Mutational analysis of a minibinder against MGF 360-18R

The target is protein MGF 360-18R from African swine fever virus.

Target sequence: MLERLYDANIYNILSRLRPEKVRNKAIELYWVFRAIHICHAPLVLDIVRYEEPDFAELAFICAAYFGEPQVMYLLYKYMPLTRAVLTDAIQISLESNNQVGICYAYLMGGSLKGLVSAPLRKRLRAKLRSQRKKKDVLSPHDFLLLLQ

Starting minibinder sequence: NPNADYSSKTPYGRFIRFLVVVVVIEIIPDGPEKFKDLSIEEAEKLAVELLKDPEVRAKYDAAMAKLKEENEVMYERMVAALDVMIKEYG

Backbone model:
């Protein structure tokens, strides 16, 4: 569907988008989705931060779908994402079979309830309790081990 | 998720519906220009309208056949979302 291609045209298009006013246009979201394929997270944030919150929600879910952790992290850090959005990102990452998206959306506070088995959910919560004081993000590898 | 809501209310549903729009933008000649200046809702309406043309629909179906081979779950989600969009914008 969306091909993973480096495309200098996408970079040039996004670099010319001006953050001086809210635009909320479908074509900007289209180009943001394309940009997530090249993992240009600072440019994605520069565009998304001046849009309505719904824009950031869709960009975050897209990043989870493709498993782009830098985009997910910057959007999580700078945009108002709700627990519902984080949980939907887990759902989409499960459906895309993208373990990176599952891992980061869960660590950011999304819910696994109803999406994974109760025993697995219990193991994940126990791991998180042991690591809370560090406030470290679990590596994708460690998260995958918990899912197995 | 068979219980997913593909209305415009949830972020999940809005994302899947916009993937339909993305495919239409990519198959339409000069697609980005034709969708210029549209809101997300207006882009959904235009995508549904364009898919009424049998030639456009054939290109969309070909793209979706490739998606089905790569990810059957996402294929099914997008089929369901388009059905909802057609009912809504008809």
């Amino acid at each position: 569907m969306l091909e993973r291609l480096y495309d200098a045209n996408i970079y040039n298009i996004l670099s010319r988008l001006r953050p001086e006013k809210v635009r909320n246009k479908a074509i900007e979201l289209y180009w943001v989705f394309r940009a997530i394929h090249i993992c240009h997270a600072p440019l994605v944030l520069d565009i998304v931060r001046y849009e309505e919150p719904d824009f950031a929600e869709l960009a975050f879910i897209c990043a989870a779908y493709f498993g782009e952790p830098q985009v997910m992290y910057l959007l999580y850090k700078y945009m108002p994402l709700t627990r519902a959005v984080l949980t939907d990102a887990i759902q989409i990452s499960l459906e895309s079979n993208n373990q990176v998206g599952i891992c980061y959306a869960y660590l950011m506070g999304g819910s696994l309830k109803g999406l994974v088995s109760a025993p697995l959910r219990k193991r994940l919560r126990a791991k998180l309790r042991s690591q809370r004081k560090k406030k470290d993000v679990l590596s994708p590898h460690d998260f995958l081990l918990l899912l197995q | 998720n068979p219980n997913a809501d593909y209305s415009s209310k949830t972020p999940y549903g809005r994302f899947i519906r916009f993937l339909v729009v993305v495919v239409v933008i990519e198959i339409i000649p000069d697609g980005p220009e034709k969708f210029k200046d549209l809101s997300i809702e207006e882009a959904e309406k235009l995508a549904v309208e364009l898919l009424k043309d049998p030639e456009v629909r054939a290109k969309y179906d070909a793209a979706m056949a490739k998606l089905k081979e790569e990810n059957e779950v996402m294929y099914e989600r997008m089929v369901a979302a388009l059905d909802v969009m057609i009912k809504e914008y008809g």

All structures and binding effects described here are computed, and only experiments could confirm them.

The first design carries R77E, which gives a large predicted loss relative to the starting binder. R77, in the binder's fifth helix, packs against target E95 and forms a salt bridge with it. With glutamate there, no reliable binding mode is found. The likely cause is that an attraction becomes a repulsion between two carboxylates, and the starting binder remains the current lead.

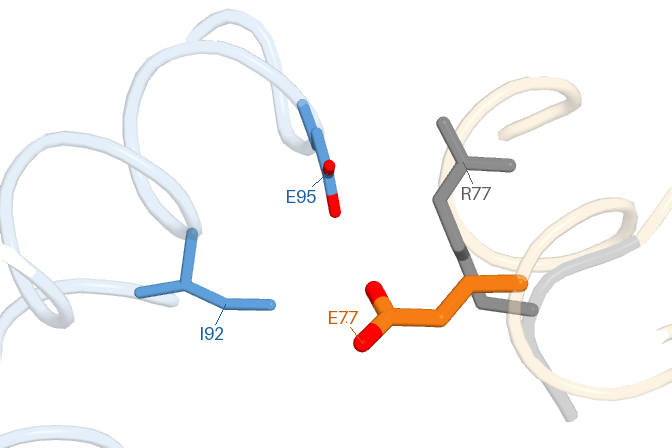
R77E on the lead's pose beside target I92 and E95, with the old side chain gray, the new one orange and target residues blue. Throughout, dashed lines are the polar contacts of just the one model drawn; the description keeps to bonds found in a majority of the models.

The second design combines N1K, F18D and E70D and is predicted to bind more weakly. F18, in the first helix, normally lies against target A26, L29, Y30 and F33, a largely nonpolar patch that would suit a carboxylate poorly. The binder adopts a different pose, with D18 against target L43 and close to the like charge of D46. K1 loses the contact that N1 makes with target Q91, while D70 touches target M1 without the hydrogen bond that E70 makes to its backbone.

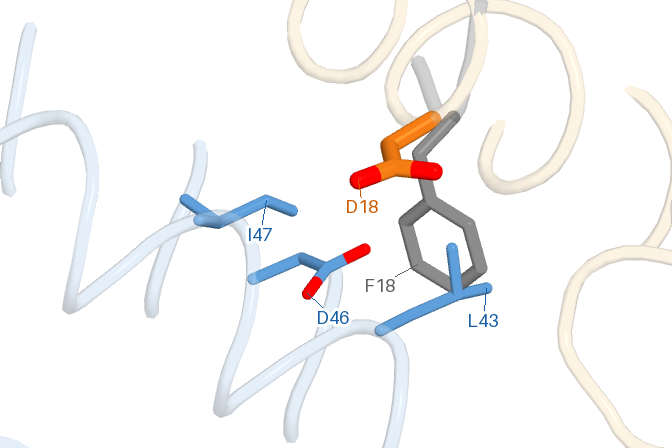
F18D near target L43, D46 and I47, with the earlier binder superposed on the new pose.

P11D, L19I and M74S together produce a large predicted loss. In the lead, P11 rests on target V85 and D88, L19 on target M1 and F33, and M74 on target Y65 and E95. Aspartate may be repelled by D88, isoleucine changes the shape of a nonpolar contact, and serine offers much less surface than methionine. No dependable pose emerges to distinguish these possibilities.

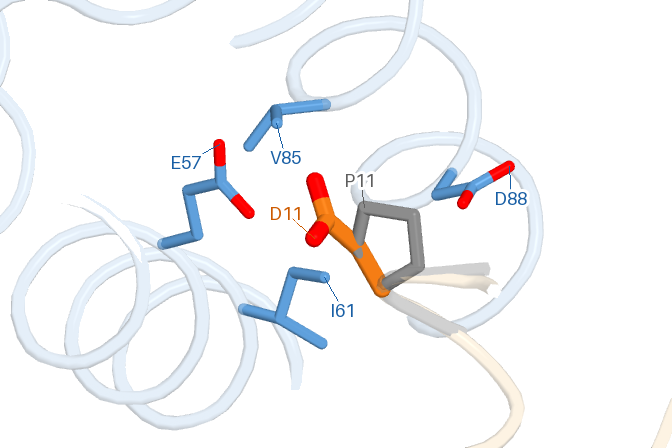
P11D placed on the lead's pose among target E57, I61, V85 and D88.

With Y12L, R14N and F18I, the binder is predicted to bind far more weakly. All three sit in the first helix. Y12 packs along target D88, Q91, I92 and E95, hydrogen bonding to D88 through its backbone and also to E95, while R14 pairs with target E57 and leans on L58. The mutations remove two aromatic rings and a positive charge at once, and the complex can no longer be modelled with confidence.

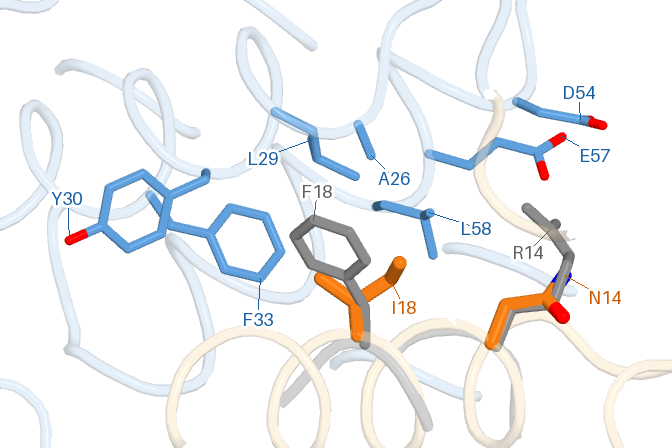
F18I and R14N on the lead's pose, facing target A26, L29, Y30, F33, D54, E57 and L58.

The fifth design, A4V with R14K and L19P, shows a large predicted loss. A4, in the N-terminal loop, only grazes target Q91, and lysine preserves the charge that R14 presents to target E57, though with less reach. Proline is the strongest suspect, since it lacks a backbone amide hydrogen and could distort the first helix where L19 meets target M1 and F33. The pose is too uncertain to check this.

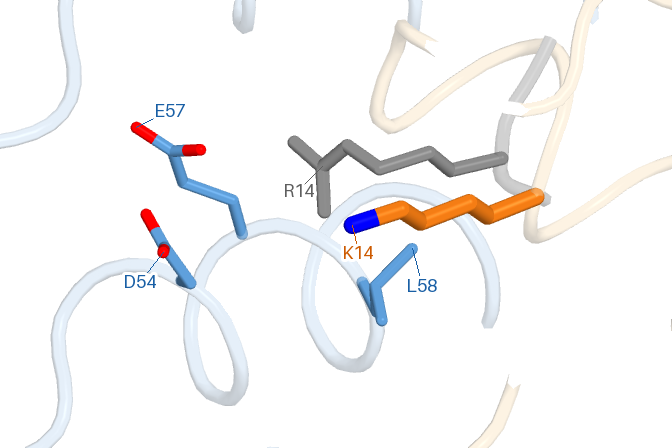
R14K beside target D54, E57 and L58.

A large predicted loss follows from R14L, F18W and M78F. Leucine cannot keep the salt bridge to target E57, tryptophan brings a bulkier ring to the patch around target Y30 and F33, and phenylalanine replaces a flexible fifth-helix side chain that touches target M1. Lost charge pairing and crowding could both contribute, but there is no trustworthy pose to inspect.

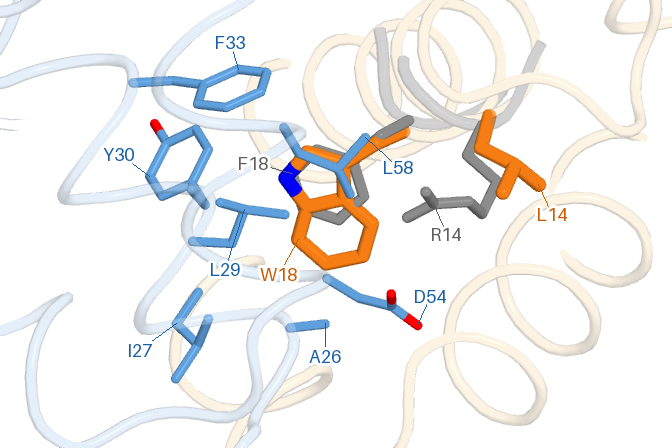
F18W and R14L overlaid on the lead's pose, with target A26, I27, L29, Y30, F33, D54 and L58.

F18L alone is predicted to weaken binding greatly. The contacts with target A26, L29, Y30 and F33 give way to an uncertain placement of the whole binder. Because leucine is nonpolar and comfortable in a helix, this isolated mutation suggests that hydrophobicity is insufficient here. The patch probably needs the size and flat face of the phenyl ring.

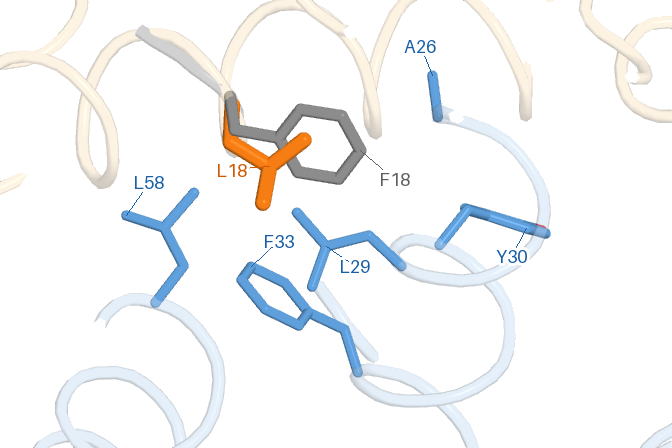
F18L on the lead's pose, surrounded by target A26, L29, Y30, F33 and L58.

The eighth design introduces V23T and yields a predicted gain. V23, in the first helix, packs against target M1, whereas threonine only brushes it. Threonine has a similar shape with a hydroxyl in place of a methyl, which might suit a partly exposed position, but the contacts do not explain the improvement. This design becomes the current lead.

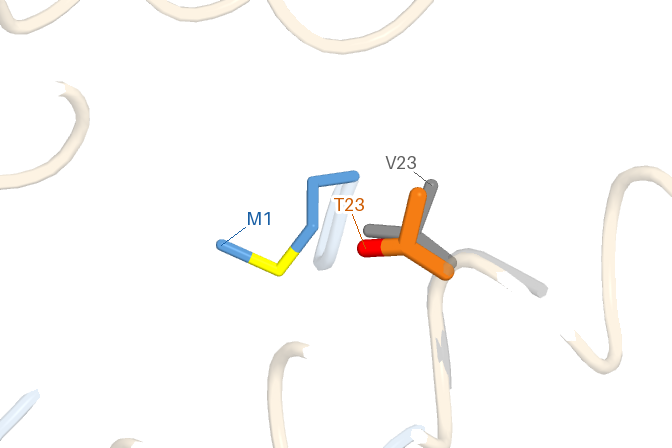
V23T next to target M1.

Adding F18Q, E26D and D37M to this lead gives a large predicted loss. Glutamine puts a polar amide where the phenyl ring meets the target. Aspartate shortens E26, which packs on target Y30 and forms a salt bridge with R34. D37, in a loop, hydrogen bonds to target K25 through its backbone, a bond methionine could in principle retain. No convincing pose results, and given F18L, the missing ring may be explanation enough.

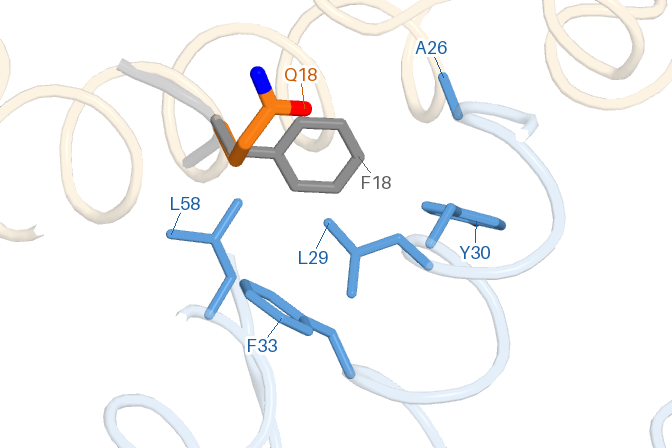
F18Q placed on the lead's pose near target A26, L29, Y30, F33 and L58.

The combination of S39T, I40R and R77K is predicted to bind much more weakly. S39, in a loop, skims target N24, K25 and A26, and I40, in the third helix, packs on target A26. Arginine brings a long, charged side chain to that nonpolar contact, while K77 keeps its charge but may pair less well with target E95. The binder has no reliable placement, and the individual effects cannot be separated.

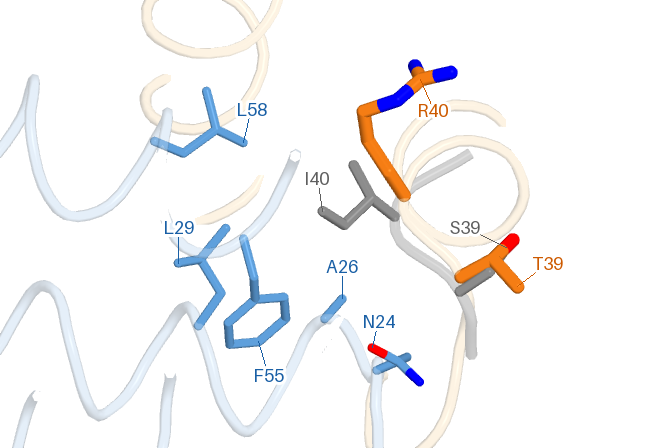
I40R and S39T on the lead's pose, with target N24, A26, L29, F55 and L58.

The eleventh design, with P11A, I16Q and T23W in the first helix, is predicted to bind more tightly. Where I16 only grazes target I92, Q16 packs against it and hydrogen bonds to target E95, so glutamine appears to suit this boundary between nonpolar and acidic surface. A11 lightly touches the target around V85 and D88, where proline packs more closely. W23 makes no lasting target contact, and binder M78 loses its packing on target M1. The new hydrogen bond is a plausible source of the gain, although it is not isolated, and all three mutations enter the current lead.

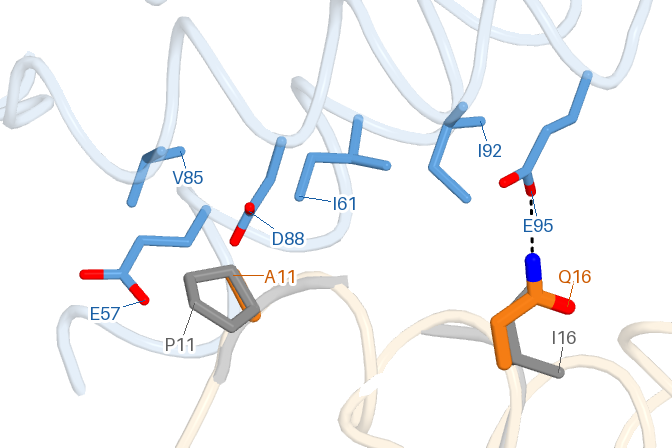
P11A and I16Q with target E57, I61, V85, D88, I92 and E95.

A11I, F18I and L19W bring a large predicted loss. Isoleucine adds bulk where A11 sits near target I61 and V85, tryptophan enlarges the side chain that meets target F33, and position 18 again gives up its ring. Crowding may compound the loss of aromatic packing, but the modelled pose is unreliable.

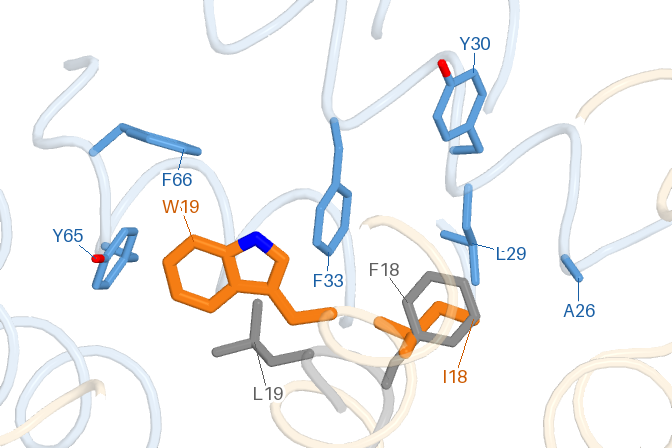
F18I and L19W near target A26, L29, Y30, F33, Y65 and F66.

With F18W, E26L and S39V, binding is predicted to be far weaker. Leucine can reproduce neither the hydrogen bond from E26 to target Y30 nor its salt bridge with R34, while valine alters only a glancing contact with target N24 and A26. No credible pose is obtained. Tryptophan may fit poorly at position 18, although both designs containing it carry other disruptive candidates.

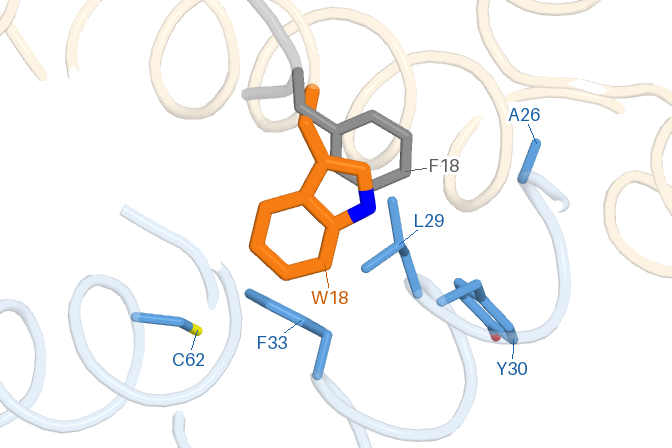
F18W among target A26, L29, Y30, F33 and C62.

The fourteenth design, A4I with Y12Q and M74L, gives a predicted loss. Q12 hydrogen bonds to target D88 and Q91 but lacks the tyrosine's contacts with I92 and E95. L74 keeps target Y65 and exchanges E95 for F66. Binder Q16 also loses its hold on I92 and E95, and binder N71 its hydrogen bond to the E95 backbone. New packing of I4 on target E95 and R77 on target I92 apparently cannot make up for the diminished network around E95.

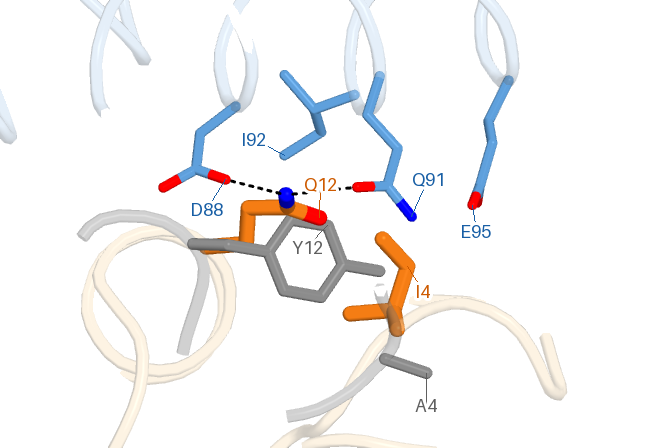
Y12Q and A4I beside target D88, Q91, I92 and E95.

A4P, W23T and E49Q together give a predicted gain. P4 grazes target Q91 just as alanine does, the restored T23 lightly touches target M1, and position 49, in the third helix, has no persistent target contact before or after. Proline might stiffen the N-terminal loop, but the contacts offer no clear explanation. The design becomes the current lead.

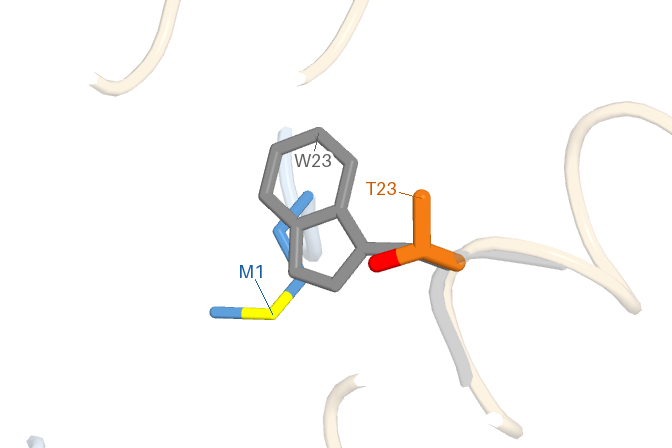
W23T next to target M1.

N1Q leaves predicted binding essentially unchanged. The longer amide loses the contact that N1 makes with target Q91, suggesting that this terminal interaction contributes little. The mutation is not carried forward.

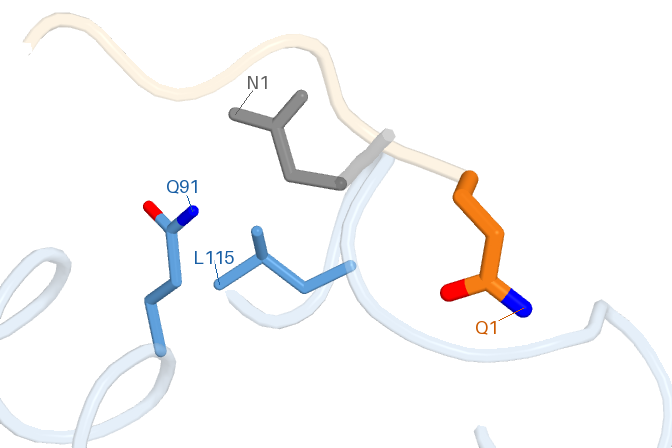
N1Q with target Q91 and L115.

The best design overall is the fifteenth, which differs from the start by A4P, P11A, I16Q, V23T and E49Q. It has a confidently modelled interface and is predicted to bind much more tightly than the starting binder.

Final sequence: NPNPDYSSKTAYGRFQRFLVVVTVIEIIPDGPEKFKDLSIEEAEKLAVQLLKDPEVRAKYDAAMAKLKEENEVMYERMVAALDVMIKEYG

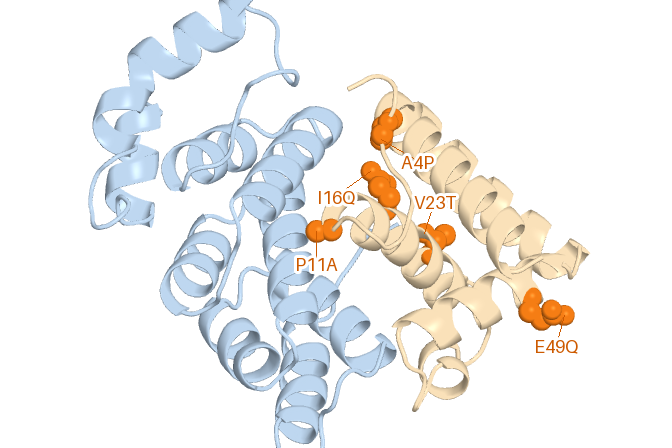
The final complex, with the target pale blue, the binder pale orange and side chains that differ from the start as orange spheres.

The predictions favor a binder that presents an aromatic face on its first helix and borders it with polar partners. Phenylalanine at position 18 covers target A26, L29, Y30 and F33, and every design replacing it is predicted to bind more weakly. F15 packs against target F33, I61, C62, Y65 and I92, although it is never varied. Target E95 is best served by binder R77, supported by Y12, Q16, N71 and M74. The favored design also pairs binder R14 with target D54 and E57, pairs E26 with target R34, and keeps the nonpolar I40 against target A26 and F55. Evidence from single mutations is strongest for F18 and R77, and also supports threonine over valine at position 23, while the preferences at the other interface positions rest mostly on combinations.

The predictions argue against replacing the ring at position 18 and against placing an acid opposite target E95. More tentatively, they disfavor proline in the middle of the first helix, added bulk at positions 11 and 19, a charge at position 40, and removal of the salt bridges that flank the nonpolar core.